The target is a bacterial cyclic pyranopterin monophosphate synthase, an enzyme of molybdenum cofactor biosynthesis. The site lies where one of its helices runs beside the edge of a sheet.

Target sequence: MSDDAGDSKFTLTHLTEGGHAHMVDVGEKAVTSRRAVARARVRMQPETFVKLAAGDTPKGDVLAAARIAGIQAAKKTSELIPLCHGIQLTRVEVSIVLDGGIAVIDATAEARDRTGVEMEAMVAASTAALTLYDMVKAIDRGMTFDVCLVQKSGGKSGDWRREGEP

The starting design is a 72-residue minibinder: MNLSFRPQDTEAGRLAKLIRFLGLLVYVEQRMIQKIREDEKADKGGKLSKKDLKTAIKMKKVVLKQIKKLLQ

Backbone model:
């Protein structure tokens, strides 16, 4: 156990949520298998959805580009989210399913680490959605999306799954 | 076609997705036809192209074929 703060009440040089970047709590946690899934839903006009489903979009293979962007962003999460611990991901997947006028993006992150991979999954889904928006906005500037954590497994806090999400 | 299915999708789930997309395609086709008629009546160029209508009709045919295959 290492405490590099002058105060014995678990004070660290950073006092923000998730700001415990130093060794005390992380050093006592076991390295375990960690998995998380995040989901983005991209909403668009029906005509936009048909063009996307047909592959008739002006910037080429939009879904492939969005998947790649999400995968790369997951690997760079510590560069994007302040105080997020760097994690060596063992697997990143981004899938995009077009259904009912909506693009559903599932981002899965896996690692063996002392901390979970929820943020890596969330960043991946968010970045894939942003990439889809950017490549399609000439057709439909009014697209919106939301992002949420769907499930996580591993670690001391145990498994969690968002109620009502398949 | 980019209406992808996951390997874990059940046959019923795939059918449901195809039926939802078919409904959307029918809706979009009717809106495009109506808009084209309105633009011709007003003697002005519309933003909706006949190419987009042809694309919607082609997708409808593909979806109907896939539904028939699943119902065999």
């Amino acid at each position: 156990m290492s405490d590099d703060a002058g105060d014995s009440k678990f004070t660290l040089t950073h006092l923000t949520e998730g700001g415990h970047a130093h060794m005390v709590d992380v050093g006592e946690k076991a390295v375990t298998s960690r998995r998380a899934v995040a989901r983005a839903r991209v909403r668009m006009q029906p005509e936009t959805f048909v063009k996307l489903a047909a592959g008739d979009t002006p910037k080429g293979d939009v879904l492939a580009a969005a998947r790649i962007a999400g995968i790369q962003a997951a690997k760079k999460t510590s560069e994007l989210i302040p105080l997020c611990h760097g994690i060596q991901l063992t697997r990143v997947e981004v899938s995009i399913v077009l259904d009912g006028g909506i693009a559903v993006i599932d981002a899965t992150a896996e690692a063996r680490d002392r901390t979970g991979v929820e943020m890596e999954a969330m960043v991946a889904a968010s970045t894939a959605a942003l990439t889809l928006y950017d490549m399609v906005k000439a057709i439909d500037r009014g697209m919106t999306f939301d992002v949420c954590l769907v499930q996580k497994s591993g670690g001391k806090s145990g498994d969690w799954r968002r109620e009502g999400e398949p | 076609m980019n209406l992808s299915f996951r390997p874990q999708d059940t046959e019923a789930g795939r059918l449901a997705k195809l039926i939802r997309f078919l409904g959307l395609l029918v809706y979009v086709e009717q809106r495009m036809i109506q808009k084209i008629r309105e633009d011709e009546k007003a003697d002005k160029g519309g933003k909706l192209s006949k190419k987009d209508l042809k694309t919607a009709i082609k997708m409808k045919k593909v979806v109907l074929k896939q539904i028939k295959k699943l119902l065999q």

The target's helix presents Pro46, Phe49, Val50 and Ala53, flanked by Glu47 and Lys51, while the neighbouring strand carries Val97, Leu98 and Asp99 into a turn at Gly100. The binder lays its first helix across this surface, with its N-terminal loop along the strand and its second helix beside the target's helix. All structures and outcomes here are computed rather than measured, with each mutation's effect inferred from the predicted interface.

The first trial changes binder arginine 20 to glutamate and arginine 31 to tyrosine, and is expected to reduce affinity. The arginines form salt bridges with the target's Asp99 and Glu47, respectively, which neither replacement can make. The variant cannot be placed reliably, and either mutation could be responsible.

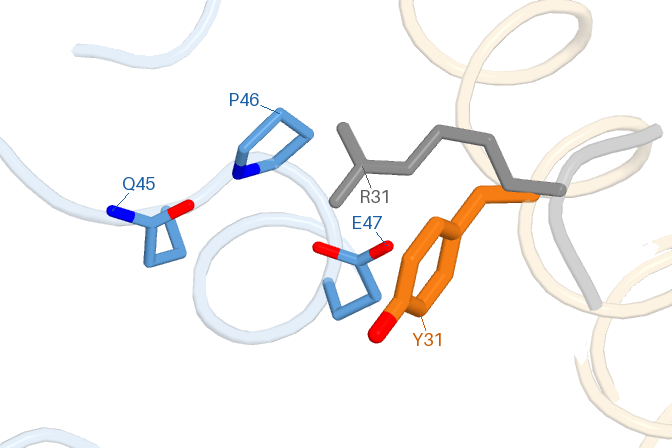
Arginine 31 to tyrosine is overlaid on the earlier pose near target Pro46 and Glu47, with the old side chain gray, the new one orange and target residues blue. The close-ups each come from a single predicted structure, whose polar contacts are dashed; the text follows the consensus of the predictions, so the two can differ.

Changing phenylalanine 21 to arginine and leucine 24 to valine gives a large predicted loss. Both original residues touch the target's Phe49, with Phe21 also reaching Ala53 and Leu24 reaching Pro46. No dependable pose emerges, but a charge and a shorter side chain plausibly cover this nonpolar patch poorly.

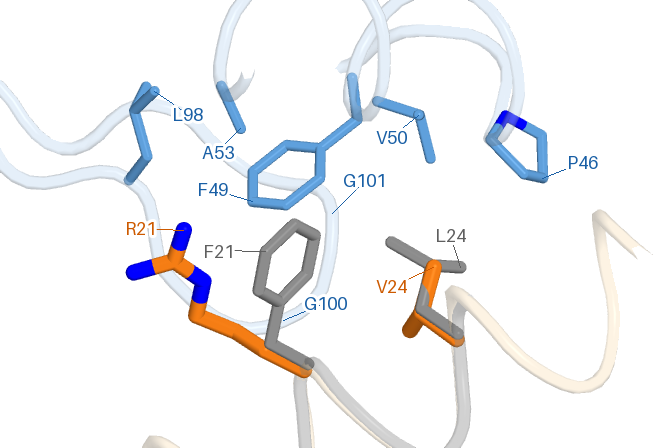
Phenylalanine 21 to arginine and leucine 24 to valine are overlaid on the earlier pose near target Pro46, Phe49 and Ala53.

Valine 28 to phenylalanine, on its own, comes out far behind in the prediction. The valine nestles among the target's Pro46, Glu47 and Val50. The ring is probably too big for that space, though the variant's placement is too uncertain to show it.

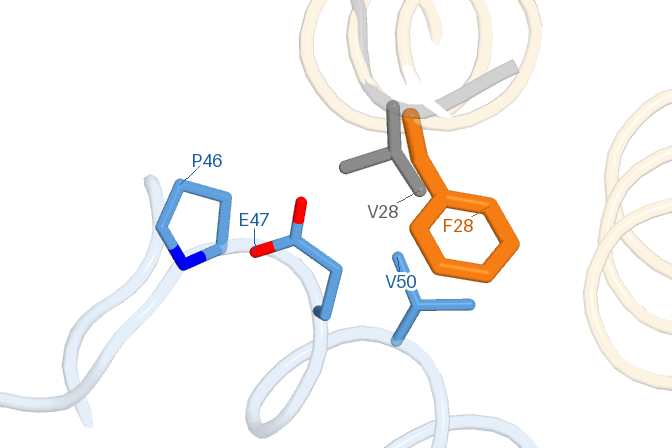
Valine 28 to phenylalanine is overlaid on the earlier pose near target Pro46, Glu47 and Val50.

Valine 28 to isoleucine with aspartate 52 to alanine is expected to reduce affinity sharply. Isoleucine adds a carbon in the same niche, while alanine removes the carboxylate that pairs with the target's Lys51. The modelled pose is unreliable, and this trial cannot separate crowding from the missing salt bridge.

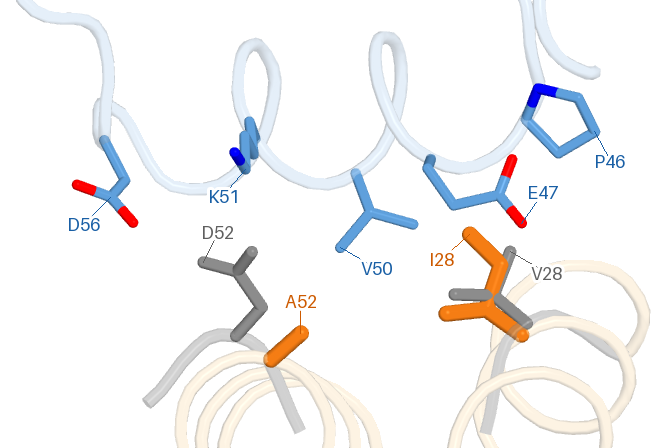
Valine 28 to isoleucine and aspartate 52 to alanine are overlaid on the earlier pose near target Val50 and Lys51.

Lysine 17 to arginine brings a predicted gain and replaces the start as the best design so far. Where lysine rests against the target's Asp99, arginine also reaches Val97, perhaps because its flat guanidinium covers more of the strand while keeping the positive charge. In the binder's loop, Leu3 gains a backbone hydrogen bond with target Leu98, and Asn2 loses its bond to the backbone of target Leu52.

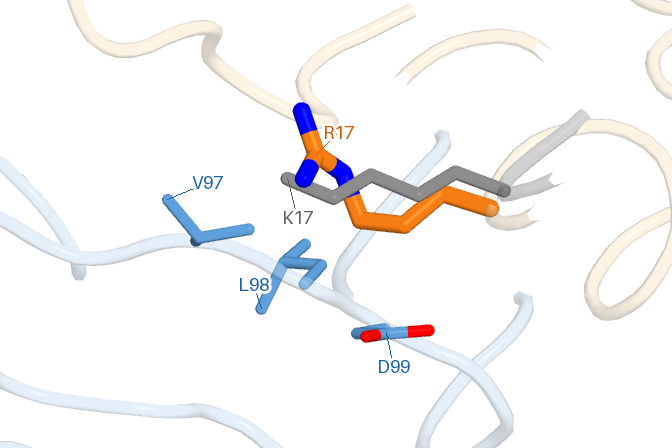
Lysine 17 to arginine is shown beside target Val97, Leu98 and Asp99.

On that background, arginine 17 to aspartate with lysine 51 to histidine gives a large predicted loss. Aspartate would put a negative charge near the target's Asp99, and histidine would probably give up the salt bridge from binder Lys51 to target Asp56. Both are plausible costs, but there is no trustworthy pose to check them against.

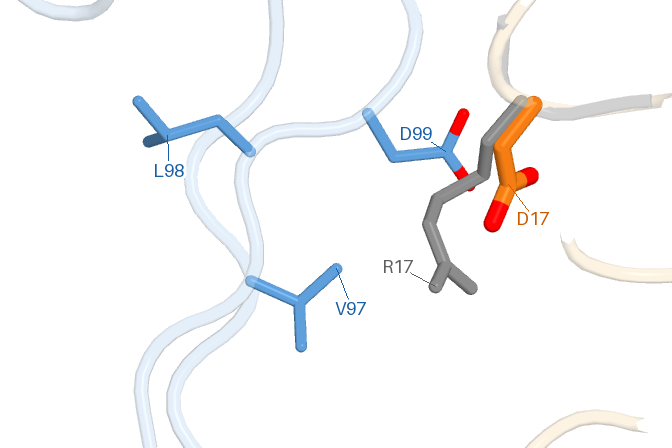
Arginine 17 to aspartate is overlaid on the earlier pose near target Val97 and Asp99.

Arginine 14 to lysine with aspartate 52 to leucine falls far behind in the prediction. Binder Arg14 has no lasting contact with the target, so suspicion rests on Asp52 and its salt bridge to target Lys51. That remains an inference, since the mutations come together and the pose is unresolved.

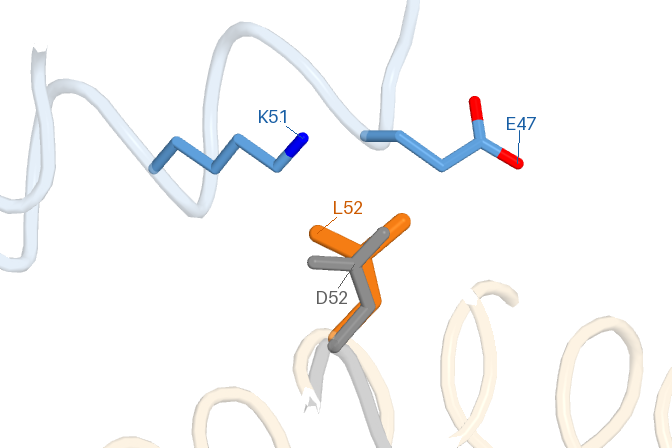
Aspartate 52 to leucine is overlaid on the earlier pose near target Glu47 and Lys51.

Serine 4 to phenylalanine with arginine 31 to asparagine is expected to reduce affinity. Position 4 trades a hydrogen bond to the backbone of target Ile96 for packing against Leu98, and the short, neutral Asn31 lets go of target Glu47. Binder Phe21 also slips off target Ala53. New contacts elsewhere, including a salt bridge from binder Arg17 to target Asp99, apparently do not compensate.

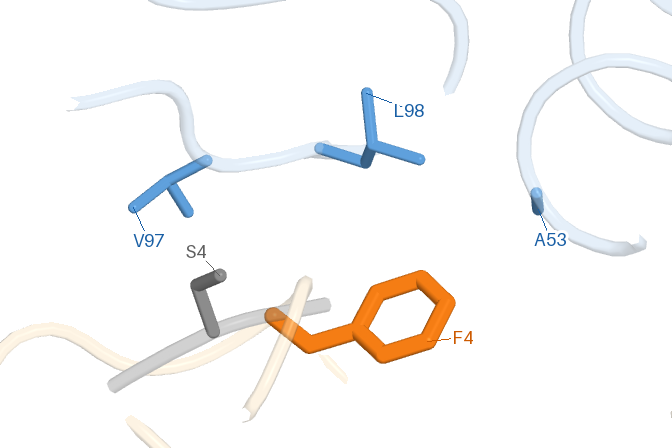
Serine 4 to phenylalanine is shown near target Val97 and Leu98, with the old binder laid onto the new pose.

A predicted loss follows from arginine 6 to tyrosine with arginine 17 to glutamine. Tyr6 still lies against the target's Val97 but cannot keep the salt bridge to Asp106. Gln17 stays on target Asp99 and hydrogen bonds to the Leu98 backbone, yet leaves Val97, while binder Leu3 loses its own bond to Leu98. Removing positive charges beside these aspartates may be the cost.

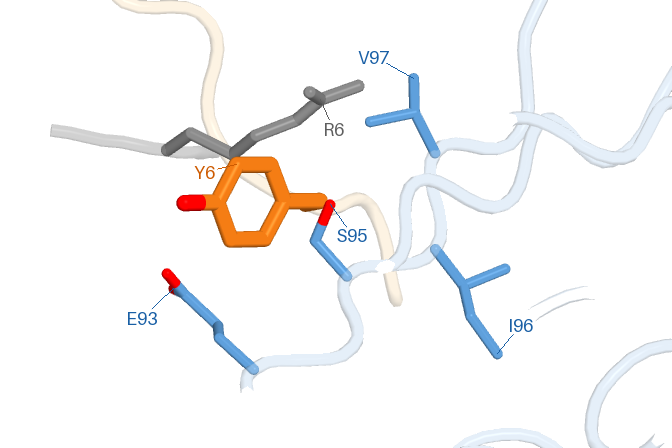
Arginine 6 to tyrosine is shown near target Ser95 and Val97, with the old binder laid onto the new pose.

Aspartate 43 to glycine leaves predicted affinity essentially unchanged and is not kept. Neither residue engages the target from this loop between the binder's helices, and a lost contact between binder Met59 and target Ala53 seems to matter little.

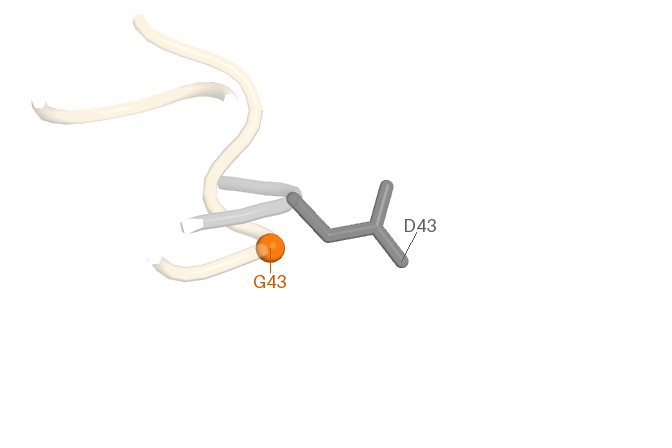
Aspartate 43 to glycine is shown with no target residue close enough to draw.

Phenylalanine 21 to asparagine with lysine 58 to arginine comes out far ahead in the prediction and becomes the best design so far. Asn21 keeps contact with the target's Phe49 and adds hydrogen bonds to the backbone of Leu98 and Gly100, polar groups that a phenyl ring cannot satisfy. Binder Leu24 now reaches Gly100 too, although Leu3 loses its backbone bond to target Leu98. Arg58 only grazes target Ala54, where the lysine had no stable contact, so asparagine looks the likelier cause, though this trial does not isolate it.

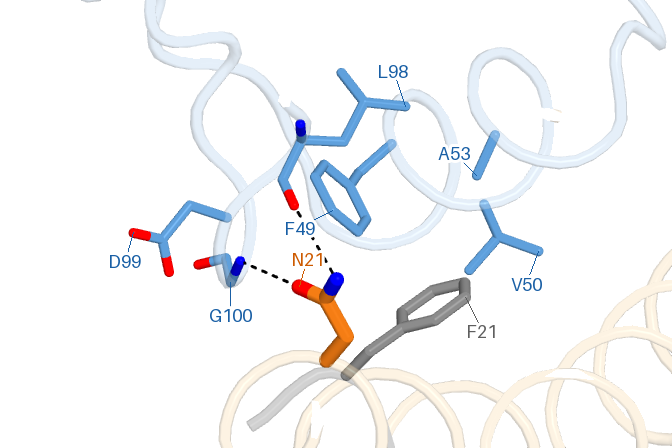
Phenylalanine 21 to asparagine is shown among target Phe49, Leu98 and Gly100.

Asparagine 21 to glycine is expected to reduce affinity greatly. The hydrogen bonds and the contact with target Phe49 disappear, and binder Leu24 leaves target Gly100. Despite new contacts in the binder's N-terminal loop, simply vacating this position seems costly, and glycine may also loosen the helix.

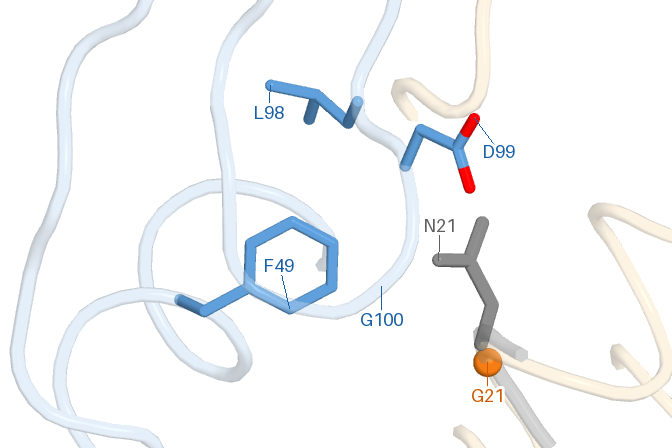
Asparagine 21 to glycine is shown beside target Phe49, Leu98 and Gly100.

Arginine 31 to tryptophan with methionine 32 to alanine comes out behind in the prediction. The binder's hold on target Glu47 thins: the salt bridge gives way to a glancing tryptophan contact, the light touch of Met32 goes, and Val28 no longer reaches it. A new contact between binder Thr55 and target Val50 apparently falls short of replacing them.

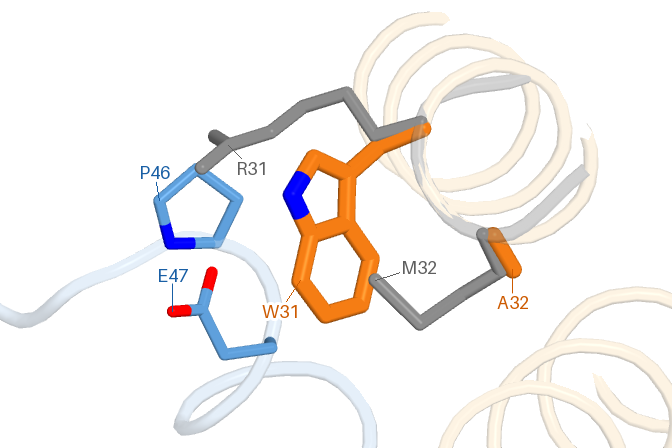
Arginine 31 to tryptophan and methionine 32 to alanine are shown beside target Pro46 and Glu47.

Glutamine 8 to arginine makes no appreciable difference to the prediction and is set aside. The glutamine just brushes the target's Asp106, and the arginine finds no steady partner, so its charge seems to go unused.

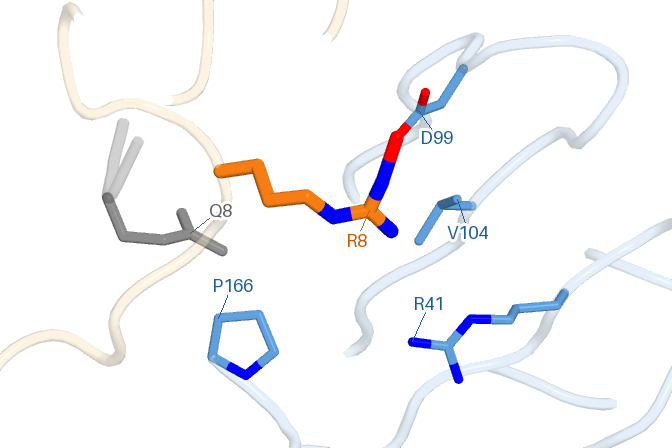
Glutamine 8 to arginine is shown near target Arg41, Asp99 and Val104, with the old binder laid onto the new pose.

Aspartate 43 to glycine with lysine 51 to arginine is expected to enhance affinity, and both pass into the best design so far. Position 43 still makes no contact, while position 51 exchanges a faint touch on target Asp56 for a place near the like-charged target Lys51. These contacts do not explain the gain. Farther off, binder Leu3 settles against target Ala53 and recovers its backbone bond with Leu98, which may contribute.

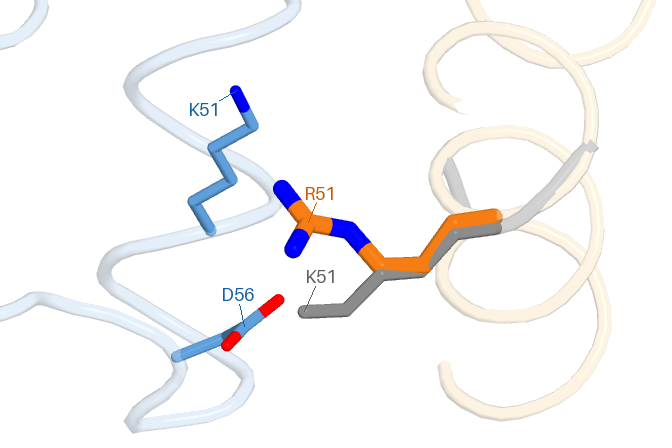
Binder lysine 51 to arginine is shown near target Lys51 and Asp56.

Valine 28 to threonine with arginine 31 to tryptophan produces a large predicted loss. Threonine is about valine's size but would bring a hydroxyl against the target's Pro46 and Val50, and tryptophan again forfeits the salt bridge to Glu47. The variant has no convincing pose, so both explanations are tentative.

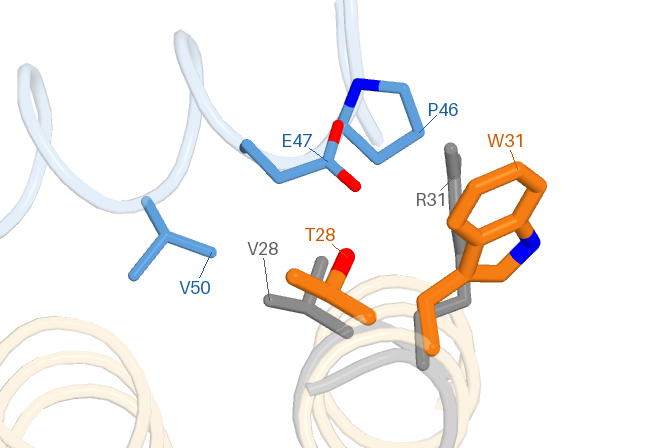
Valine 28 to threonine and arginine 31 to tryptophan are overlaid on the earlier pose near target Pro46, Glu47 and Val50.

Leucine 48 to glutamate comes out about level in the prediction and is not carried forward. The leucine has no steady target contact, whereas glutamate forms a salt bridge with target Lys51. Any benefit may be offset at binder Leu3, which loses its packing against target Ala53 and its backbone bond with Leu98.

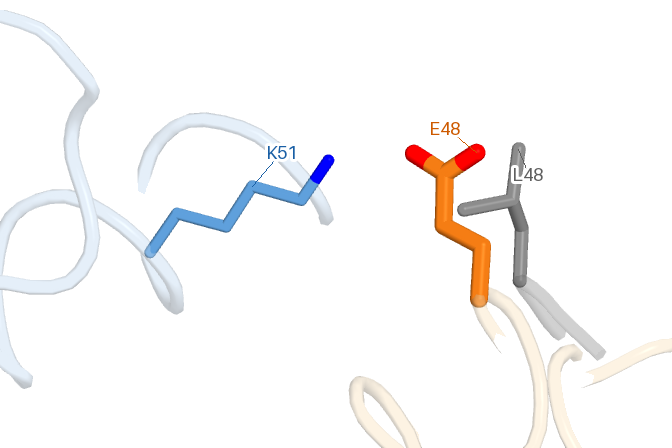
Leucine 48 to glutamate is shown beside target Lys51.

Asparagine 21 to phenylalanine gives a large predicted loss. The ring lies against the target's Phe49, Val50 and Ala53 but cannot hydrogen bond to Leu98 or Gly100. Binder Leu24 and Met59 also lose contact with target Gly100 and Ala53, respectively. Since binder Arg58 remains, this reversal isolates the value of asparagine and suggests that its hydrogen bonds outweigh broader nonpolar packing.

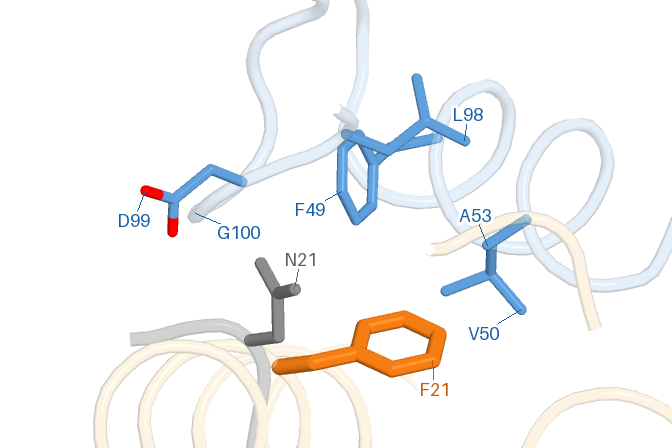
Asparagine 21 to phenylalanine is shown among target Phe49, Val50, Ala53, Leu98 and Gly100.

The best design overall carries lysine 17 to arginine, phenylalanine 21 to asparagine, aspartate 43 to glycine, lysine 51 to arginine and lysine 58 to arginine. It comes out far ahead of the start in the prediction, with a confidently modelled interface.

Its sequence is: MNLSFRPQDTEAGRLARLIRNLGLLVYVEQRMIQKIREDEKAGKGGKLSKRDLKTAIRMKKVVLKQIKKLLQ

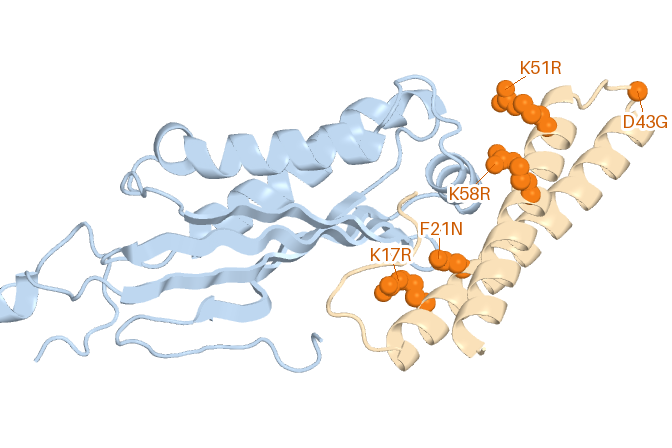
The whole final complex is shown with the target pale blue, the binder pale orange and the side chains that differ from the start as orange spheres.

Against this target, the predictions favor a small amide at binder position 21, touching the target's Phe49 while hydrogen bonding to the backbone of Leu98 and Gly100, and an arginine at position 17 spanning target Val97 and Asp99. They also favor compact nonpolar packing, with binder Leu24 over target Pro46 and Phe49, and binder Val28 over Pro46 and Val50. Around this core, they support keeping the salt bridges from binder Arg6, Arg20, Arg31 and Asp52 to target Asp106, Asp99, Glu47 and Lys51, respectively, although the evidence for these and for Leu24 comes only from paired mutations. The clearest things to avoid are phenylalanine or glycine at position 21 and a bulky ring at position 28, while extra charges at the binder's peripheral positions 8 and 48 bring no predicted gain.